The target is an RNase H1/viroplasmin domain-containing protein from Bacillota.

Target sequence (residues named without a prefix): MAKKKIYAVRKGHKTGLFYTWDECKKAVHGYSGAEYKGFLTKEEAEAFLNIGAAKIITNKNSSRQQLV

Starting antibody Fv (heavy chain H: and light chain L:, each numbered sequentially): VH: EVQLQQSGAEIVRSGASVKLSCAASGFNVNDNFVHWVKQRPEQGLEWIGWILASYGNIAYAPKFQGKATMTADTSSNTAYLQLSRLTSEDTAVYFCNGTMEDEDGELYSYWGQGTTLTVSS VL: DVLMTQTPLSLPVSLGDQASISCRSSQSLLQNDDHIFLEWYLQKPGQSPKLLIYKASDRASGVPDRFSGSGSGTDFTLKISRVEAEDLGVYYCFQDLKIPPTFGGGTKLEIK

Predicted complex (target, then binder):
């Protein structure tokens, strides 16, 4: 029986919480140095984001590389 | 019902270019990964690349850098594969493959019927 | 690139036999102790590939339970408990963890 997880992305094309693997995969696939992890609870996922951030986040800019 | 309808067989001269299409219904080309896969006669499967148009992300296998160009047209819900400077090594069947997962994490992998490309000298 | 090595290249069987196909990756396909990026496909003659197994062990929708996948890390196995005529064709393993995604060389399941 598969456990549903909440995914926290610290580094990727998009960051934050994702409630399906499908959306998490889109945010991280092909991103060099992606950092993410799945958790059973939202509280754990939020803690992972805060541990990865050294400062209060204003999402200042997502750098995207378009592969040719 | 999901369908990926690929363009018809092509016979194209060596040195030319060709653009193959993959028209989707029941599957959103802009929002999901679309892969292209090559299969030469009597050979195995060879991954060319994927495109995720909503993110503006594309990846190519190294051997197809400069050979293949993938694009997507949201208005027609169609993915394209362009192959340039064709040689006999490009003679193959080309598949498009769309993938997505549902909310329960079940993977769906939809394949077009394949397009046969024959490169003549 | 992640090298995917399948064995055997050809697997002759009688109908009703158990079949076992191996796939070895040159790098671990397990991400974050969670996802295993290994899929199995069957390509019947003249047809497009069809997904059988994802995440090393999960059967795709509509795939009979005589198909089972196992393994983690670098060593993976596809088993067919009782081969039927419709199971004949070429089996491919596929990884989609590292760019470029790569296929194994294929295993042809055929009648003795």
């Amino acid at each position: 029986m598969a456990k549903k997880k909440i995914y926290a992305v610290r580094k990727g094309h998009k960051t934050g919480l994702f409630y399906t693997w499908d959306e998490c995969k889109k945010a991280v696939h092909g991103y060099s140095g992606a950092e993410y992890k799945g958790f059973l609870t939202k509280e754990e996922a939020e803690a992972f984001l805060n541990i990865g951030a050294a400062k209060i986040i204003t999402n200042k800019n997502s750098s995207r590389q378009q592969l040719v | 019902e999901v369908q990926l309808q690929q363009s018809g067989a092509e016979i194209v001269r060596s040195g030319a270019s060709v653009k193959l299409s993959c028209a989707a219904s029941g599957f959103n080309v802009n929002d999901n990964f679309v892969h292209w896969v090559k299969q030469r006669p009597e050979q195995g499967l060879e991954w060319i690349g994927w495109i995720l148009a909503s993110y503006g992300n594309i990846a190519y296998a190294p051997k197809f850098q400069g050979k293949a160009t993938m694009t997507a047209d949201t208005s027609s819900n169609t993915a394209y594969l362009q192959l340039s400077r064709l040689t006999s090594e490009d003679t193959a069947v080309y598949f498009c493959n769309g993938t997505m997962e549902d909310e329960d994490g079940e993977l769906y992998s939809y394949w077009g019927q394949g397009t046969t490309l024959t490169v003549s000298s | 690139d992640v090298l995917m090595t399948q064995t055997p290249l050809s697997l002759p069987v009688s109908l009703g036999d158990q079949a076992s196909i191996s796939c070895r990756s040159s790098q671990s396909l397990l991400q974050n102790d969670d996802h295993i990026f290994l899929e199995w496909y069957l390509q019947k003659p003249g047809q497009s590939p069809k997904l059988l197994i994802y995440k090393a062990s999960d059967r795709a929708s509509g795939v009979p339970d005589r198909f089972s996948g196992s393994g983690s890390g670098t060593d993976f196995t596809l088993k067919i408990s009782r081969v039927e005529a419709e199971d004949l064709g070429v089996y491919y393993c596929f990884q989609d963890l590292k760019i470029p995604p790569t296929f194994g060389g294929g295993t042809k399941l055929e009648i003795k």

All structures and binding outcomes here are computed predictions rather than measurements.

## Round 1

What do H:F33E in CDR-H1 and H:A59T in CDR-H2 do to the starting design?

Result: Predicted binding is about unchanged, so the starting design remains the incumbent. The glutamate gives up the ring's packing against K25 and K26 but still touches H29 and gains a hydrogen bond to it, which may compensate. The pose shifts, and H:59 makes no stable contact either way.

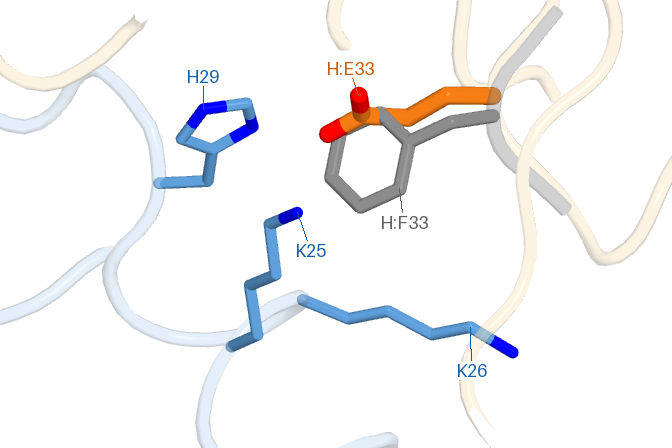
H:F33E beside K25, K26 and H29, with the old side chain gray, the new one orange and target residues blue. Throughout, dashed lines are the polar contacts of just the one model drawn; a bond that most other predictions lack is treated as absent in the text.

## Round 2

How does the design fare with H:N57Y in CDR-H2 and L:L97T in CDR-L3?

Result: It is less likely to bind, by the model, and the pair is dropped. H:N57 lay against H13 and hydrogen-bonded to it, while L:L97 had no lasting contact. The variant cannot be placed reliably on the target, leaving the cause unclear.

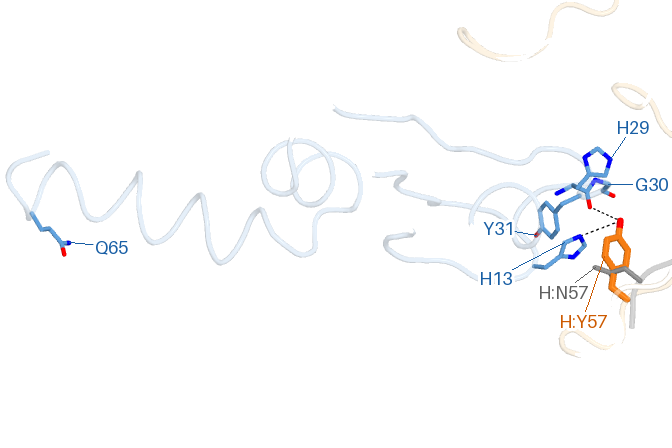
H:N57Y with target residues H13, H29, G30, Y31 and Q65.

## Round 3

What follows from H:E101M in CDR-H3 and L:D34E in CDR-L1?

Result: Predicted binding is improved, and both mutations enter the incumbent. Methionine packs against W21 and D22, giving up the glutamate's hydrogen bonds, and L:E34 preserves the salt bridge to K5. Removing a negative charge beside D22 plausibly helps, though neither mutation is tested alone.

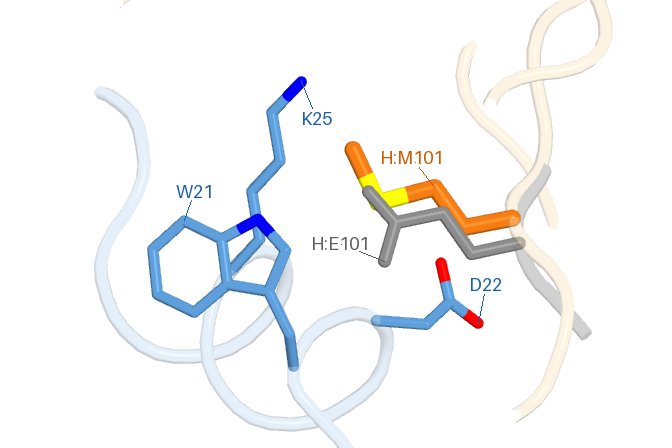
H:E101M with target residues W21, D22 and K25.

## Round 4

What happens when H:N30Y in CDR-H1 accompanies H:N57R?

Result: The pair is expected to reduce affinity greatly and is discarded. Arginine rests against H13 without the asparagine's hydrogen bonds to H13 and the H29 backbone, and H:W50 loses contact with G30. H:30 has no stable contact before or after. The missing hydrogen bonds may contribute to the drop.

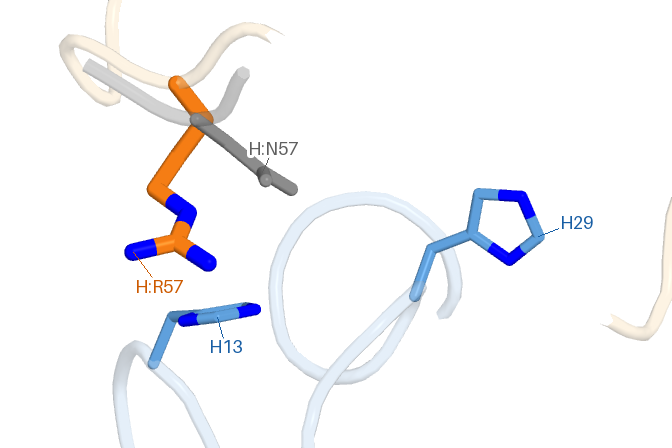
H:N57R with target residues H13 and H29.

## Round 5

How do H:N30G and, in CDR-L3, L:D96H affect the design?

Result: Predicted binding is sharply reduced, and the incumbent stays. L:D96 formed a salt bridge with K25 and hydrogen bonds with H29, whereas H:N30 had no regular partner. Losing the negative charge is a plausible cause, but no dependable structure emerges to check this.

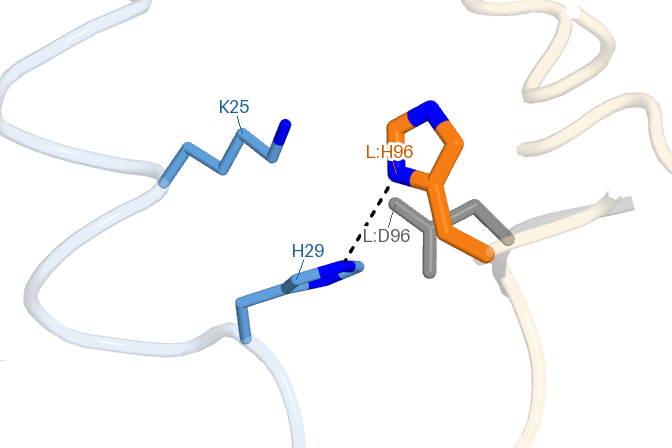
L:D96H with target residues K25 and H29.

## Round 6

What comes of pairing H:N57R with H:M100F in CDR-H3?

Result: By the model, this variant is far less likely to bind, so it is set aside. Arginine packs against and hydrogen-bonds to H13, but the H:57 bond to the H29 backbone disappears, as does a backbone hydrogen bond between L:D96 and H29. H:F100 only grazes D22. A looser hold on H29 may explain the loss.

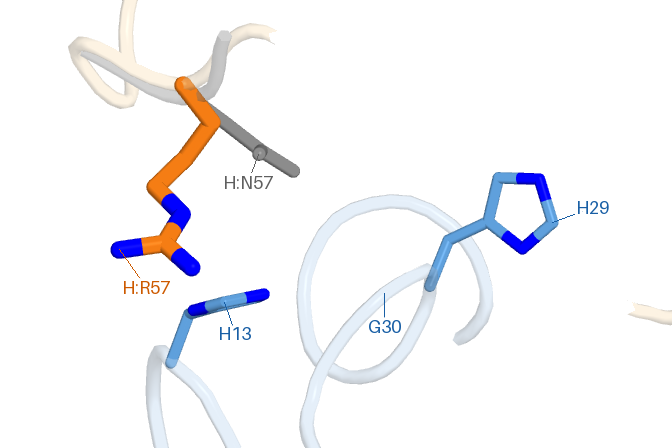
H:N57R with target residues H13, H29 and G30.

## Round 7

What comes of pairing H:N57R with H:M101Y?

Result: The combination is expected to enhance affinity and becomes the incumbent. Tyrosine keeps the packing against W21 and D22, reaches K25 and adds a backbone hydrogen bond to D22. Arginine now hydrogen-bonds to both H13 and the H29 backbone, and H:N32 gains a bond to K26. Alongside rounds 4 and 6, this suggests that the arginine's value depends on the mutation accompanying it.

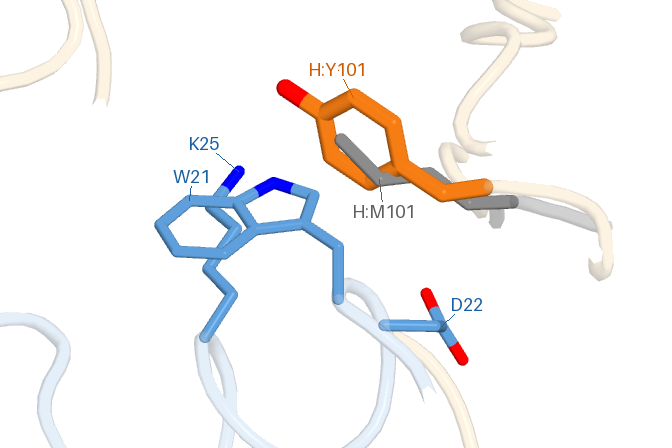
H:M101Y with target residues W21, D22 and K25.

## Round 8

What is the effect of shortening two CDR-L1 side chains with L:L29V and L:L30V?

Result: Predicted binding is essentially unchanged, and the leucines stay. Neither position engages the target consistently, before or after, which probably explains the tolerance. H:R57 loses its hydrogen bond to H13 at no evident cost.

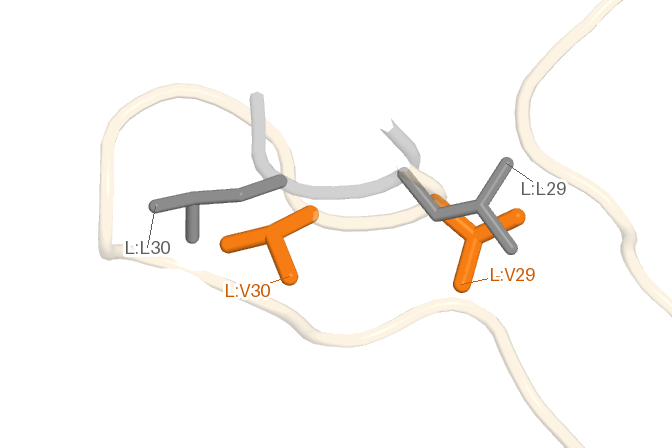
L:L29V and L:L30V, with no target residue near enough to draw.

## Round 9

How does the incumbent respond to H:N30Y with H:M100F?

Result: The variant is about as likely to bind, by the model, and is not adopted. H:30 still has no stable contact, and phenylalanine merely brushes D22, as methionine does in the incumbent. Neither ring appears to add useful packing.

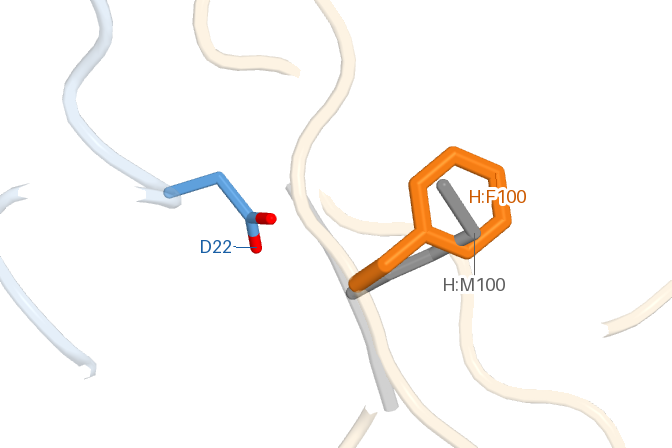
H:M100F with target residue D22.

## Round 10

What if H:M100F comes with H:N28S in CDR-H1?

Result: Expected affinity stays roughly level, and the incumbent is retained. Neither residue at H:28 holds on to the target, and H:100 again only skims D22. The hydrogen bond from H:N32 to K26 is lost, suggesting that it is dispensable here.

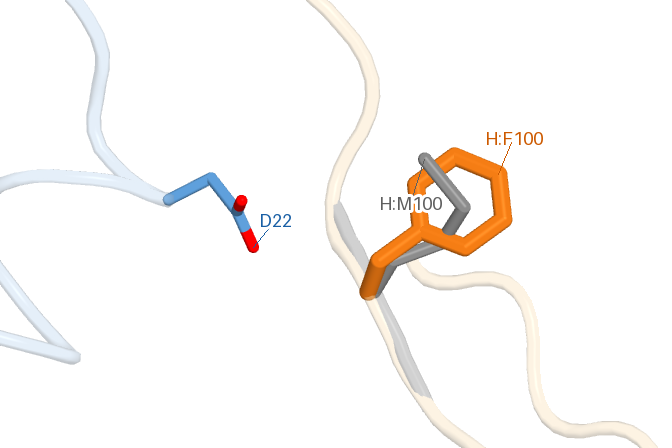
H:M100F beside target residue D22.

## Round 11

What do two aromatic substitutions, H:D31Y in CDR-H1 and L:Q31F in CDR-L1, bring about?

Result: Predicted binding is greatly reduced, and neither is kept. H:31 retains its backbone hydrogen bond to K26. L:F31 still lies against Y36 but cannot supply the glutamine's hydrogen bond. L:E34 also loses Y36, and the bonds from L:H35 to W21 and H:N32 to K26 vanish. Disruption around Y36 and W21 may be responsible, though either mutation could contribute.

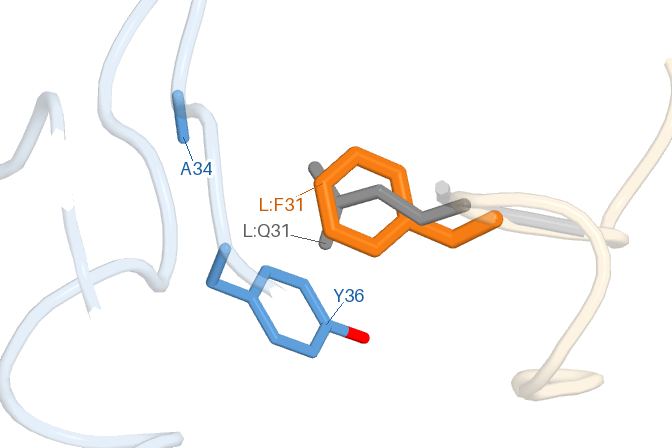
L:Q31F with target residues A34 and Y36.

## Round 12

Where do H:N32F in CDR-H1 and L:D96T leave the design?

Result: It is much less likely to bind, by the model, so the incumbent stands. The original residues bonded to K26 (H:N32) and to K25 and H29 (L:D96), and the variant has no reliably modelled position. As in round 5, an acid facing K25 seems important, although both rounds include a second mutation.

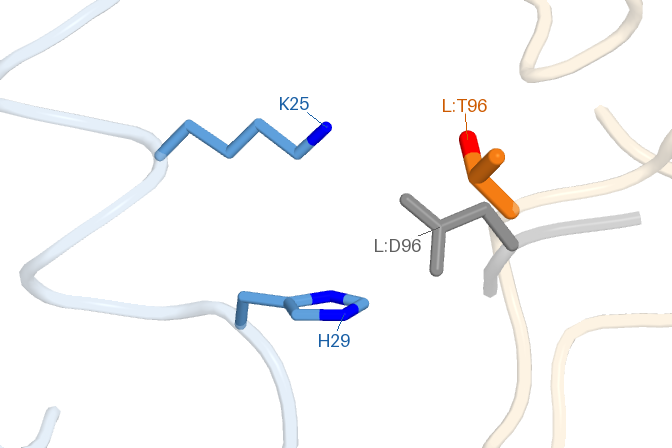
L:D96T with target residues K25 and H29.

## Round 13

What is the outcome of H:R57Y with H:Y101D?

Result: These mutations are expected to reduce affinity substantially and are dropped. Tyrosine touches H13 but makes neither of the arginine's hydrogen bonds. Aspartate gains a salt bridge to K25 and a hydrogen bond to W21, yet puts its charge close to D22, while H:F33 loses K25 and K26. Repulsion and lost contacts may outweigh the gains.

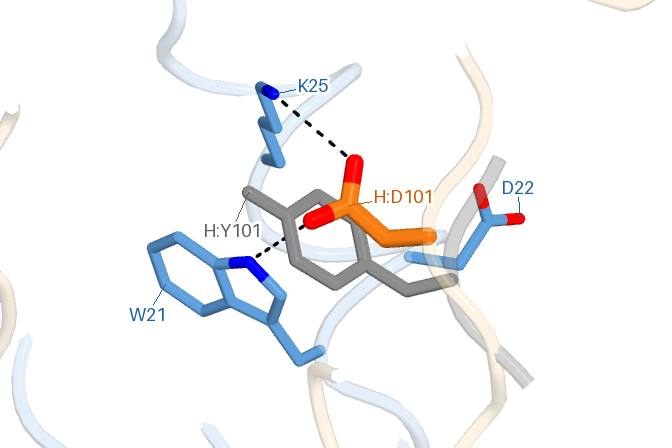
H:Y101D with target residues W21, D22 and K25.

## Round 14

How do H:Y101P and, in CDR-L1, L:F37L compare with the incumbent?

Result: Predicted binding is strongly reduced, so both aromatic residues stay. Proline contacts only D22, and leucine keeps W21 but no longer reaches H29. L:H35 loses its hydrogen bond to W21, and L:E34 its contact with Y36. The smaller side chains probably cover this helical surface less well.

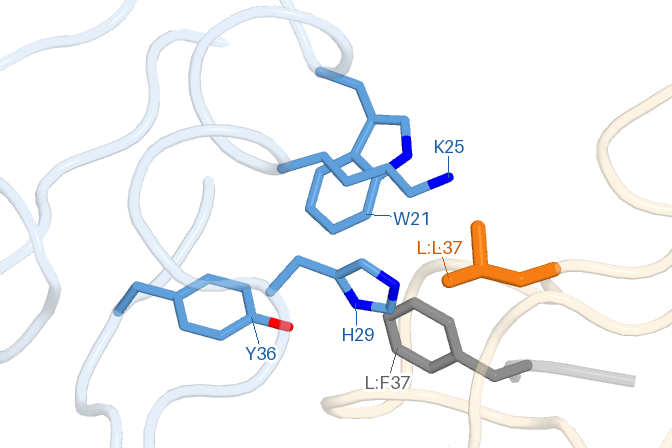
L:F37L with target residues W21, K25, H29 and Y36.

## Round 15

What happens when H:R57Y is combined with H:Y101F?

Result: The design is less likely to bind, by the model, and is not carried forward. Phenylalanine reproduces the contacts of H:Y101. H:Y57 holds H13 but lacks the bond to the H29 backbone, and nearby H:Y55 loses H13 and A27. This hints at CDR-H2 as the cause, without excluding the missing H:101 hydroxyl. Round 13 differs only at H:101, so the model prefers phenylalanine to aspartate there.

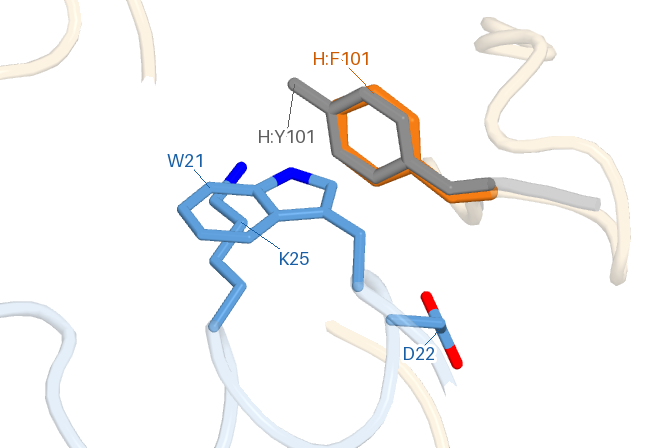
H:Y101F with target residues W21, D22 and K25.

## Round 16

What is the effect of H:N32W together with L:H35L in CDR-L1?

Result: A large reduction in affinity is expected, and the incumbent remains. Tryptophan loses the K26 hydrogen bond and finds no stable replacement. Leucine touches W21 but cannot hydrogen-bond to it as histidine did, and L:Q31 and L:N32 both lose Y36. The damage may therefore extend along the light-chain loop.

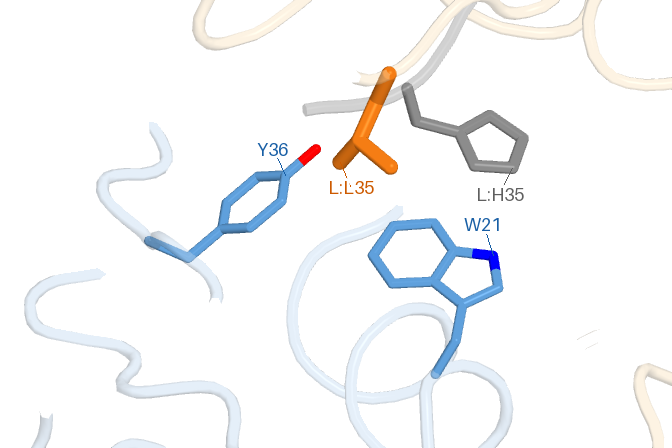
L:H35L with target residues W21 and Y36.

## Round 17

How does the design fare with H:E103I in CDR-H3 and L:N32M in CDR-L1?

Result: Predicted binding is little changed, and the pair is not adopted. Isoleucine trades a salt bridge with K4 for a glancing contact with T20. Methionine keeps the packing against Y36 but loses a hydrogen bond to the A34 backbone. These two polar contacts seem to contribute little overall.

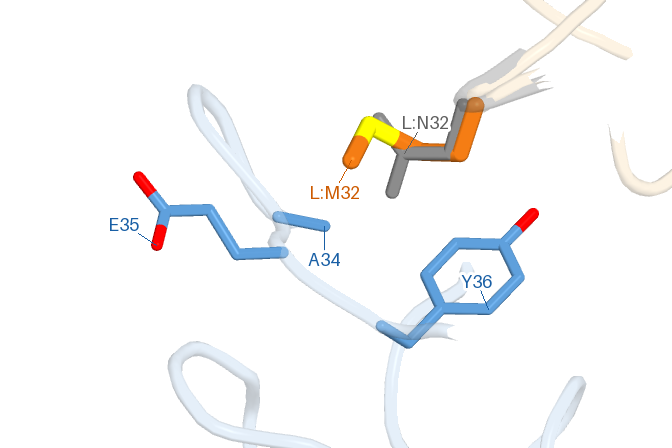
L:N32M with target residues A34, E35 and Y36.

## Round 18

What follows from introducing two charges with H:N32E and H:Y101K?

Result: By the model, the variant is far less likely to bind, and it is discarded. Glutamate turns the K26 hydrogen bond into a salt bridge, but lysine only packs against D22, abandoning W21 and K25. L:N32 and L:E34 lose Y36, and L:H35 loses its bond to W21. The new salt bridge apparently cannot offset these losses.

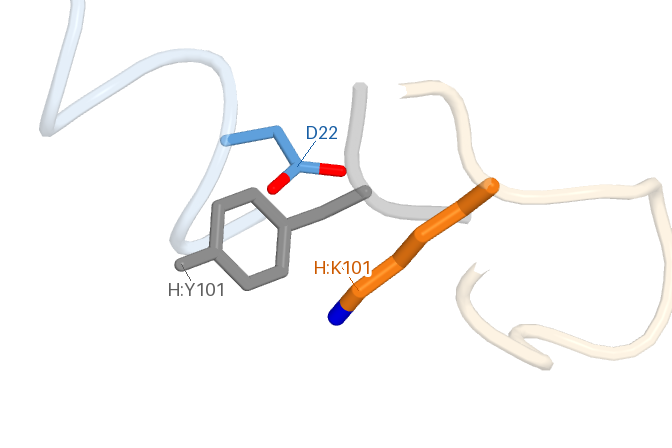
H:Y101K with target residue D22, the old binder overlaid on the new pose.

## The final design and what the predictions favor

The best design is the incumbent from round 7, carrying H:N57R, H:E101Y and L:D34E relative to the start. Its predicted binding is greatly improved, and its interface is modelled with confidence.

Final sequence: VH: EVQLQQSGAEIVRSGASVKLSCAASGFNVNDNFVHWVKQRPEQGLEWIGWILASYGRIAYAPKFQGKATMTADTSSNTAYLQLSRLTSEDTAVYFCNGTMYDEDGELYSYWGQGTTLTVSS VL: DVLMTQTPLSLPVSLGDQASISCRSSQSLLQNDEHIFLEWYLQKPGQSPKLLIYKASDRASGVPDRFSGSGSGTDFTLKISRVEAEDLGVYYCFQDLKIPPTFGGGTKLEIK

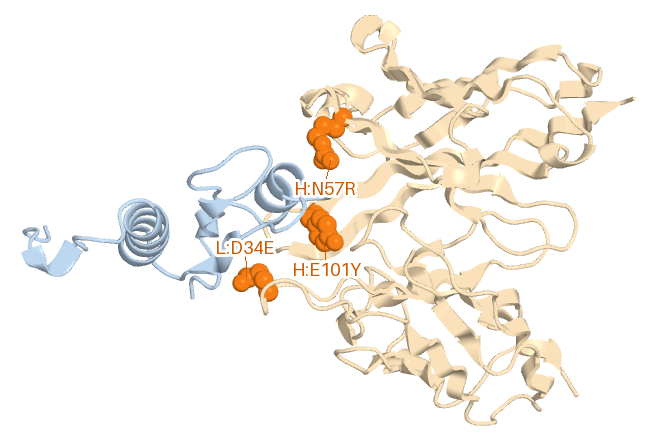
The whole final complex, with the target pale blue, the binder pale orange and side chains that differ from the start as orange spheres.

Because mutations come in pairs, preferences at single positions are inferences. The predictions favor aromatic cover over the target's helical residues W21, D22 and K25 and neighboring H29, supplied by H:Y101 and L:F37. They also favor an acid at L:96 facing K25 and H29, and side chains at L:31 and L:35 that both pack against and hydrogen-bond to Y36 and W21, respectively.

At H:57, the preferred side chain reaches both H13 and the H29 backbone, as arginine does alongside H:Y101. An acid at L:34 pairs with K5. H:W50, H:L52 and H:Y55 add packing but are never varied.

Changes at H:28, H:103, L:29, L:30 and L:32 are tolerated without predicted gain. The model argues against charge or proline at H:101, tyrosine at H:57, removing the L:96 acid, shrinking L:F37, and purely hydrophobic replacements at L:31 or L:35.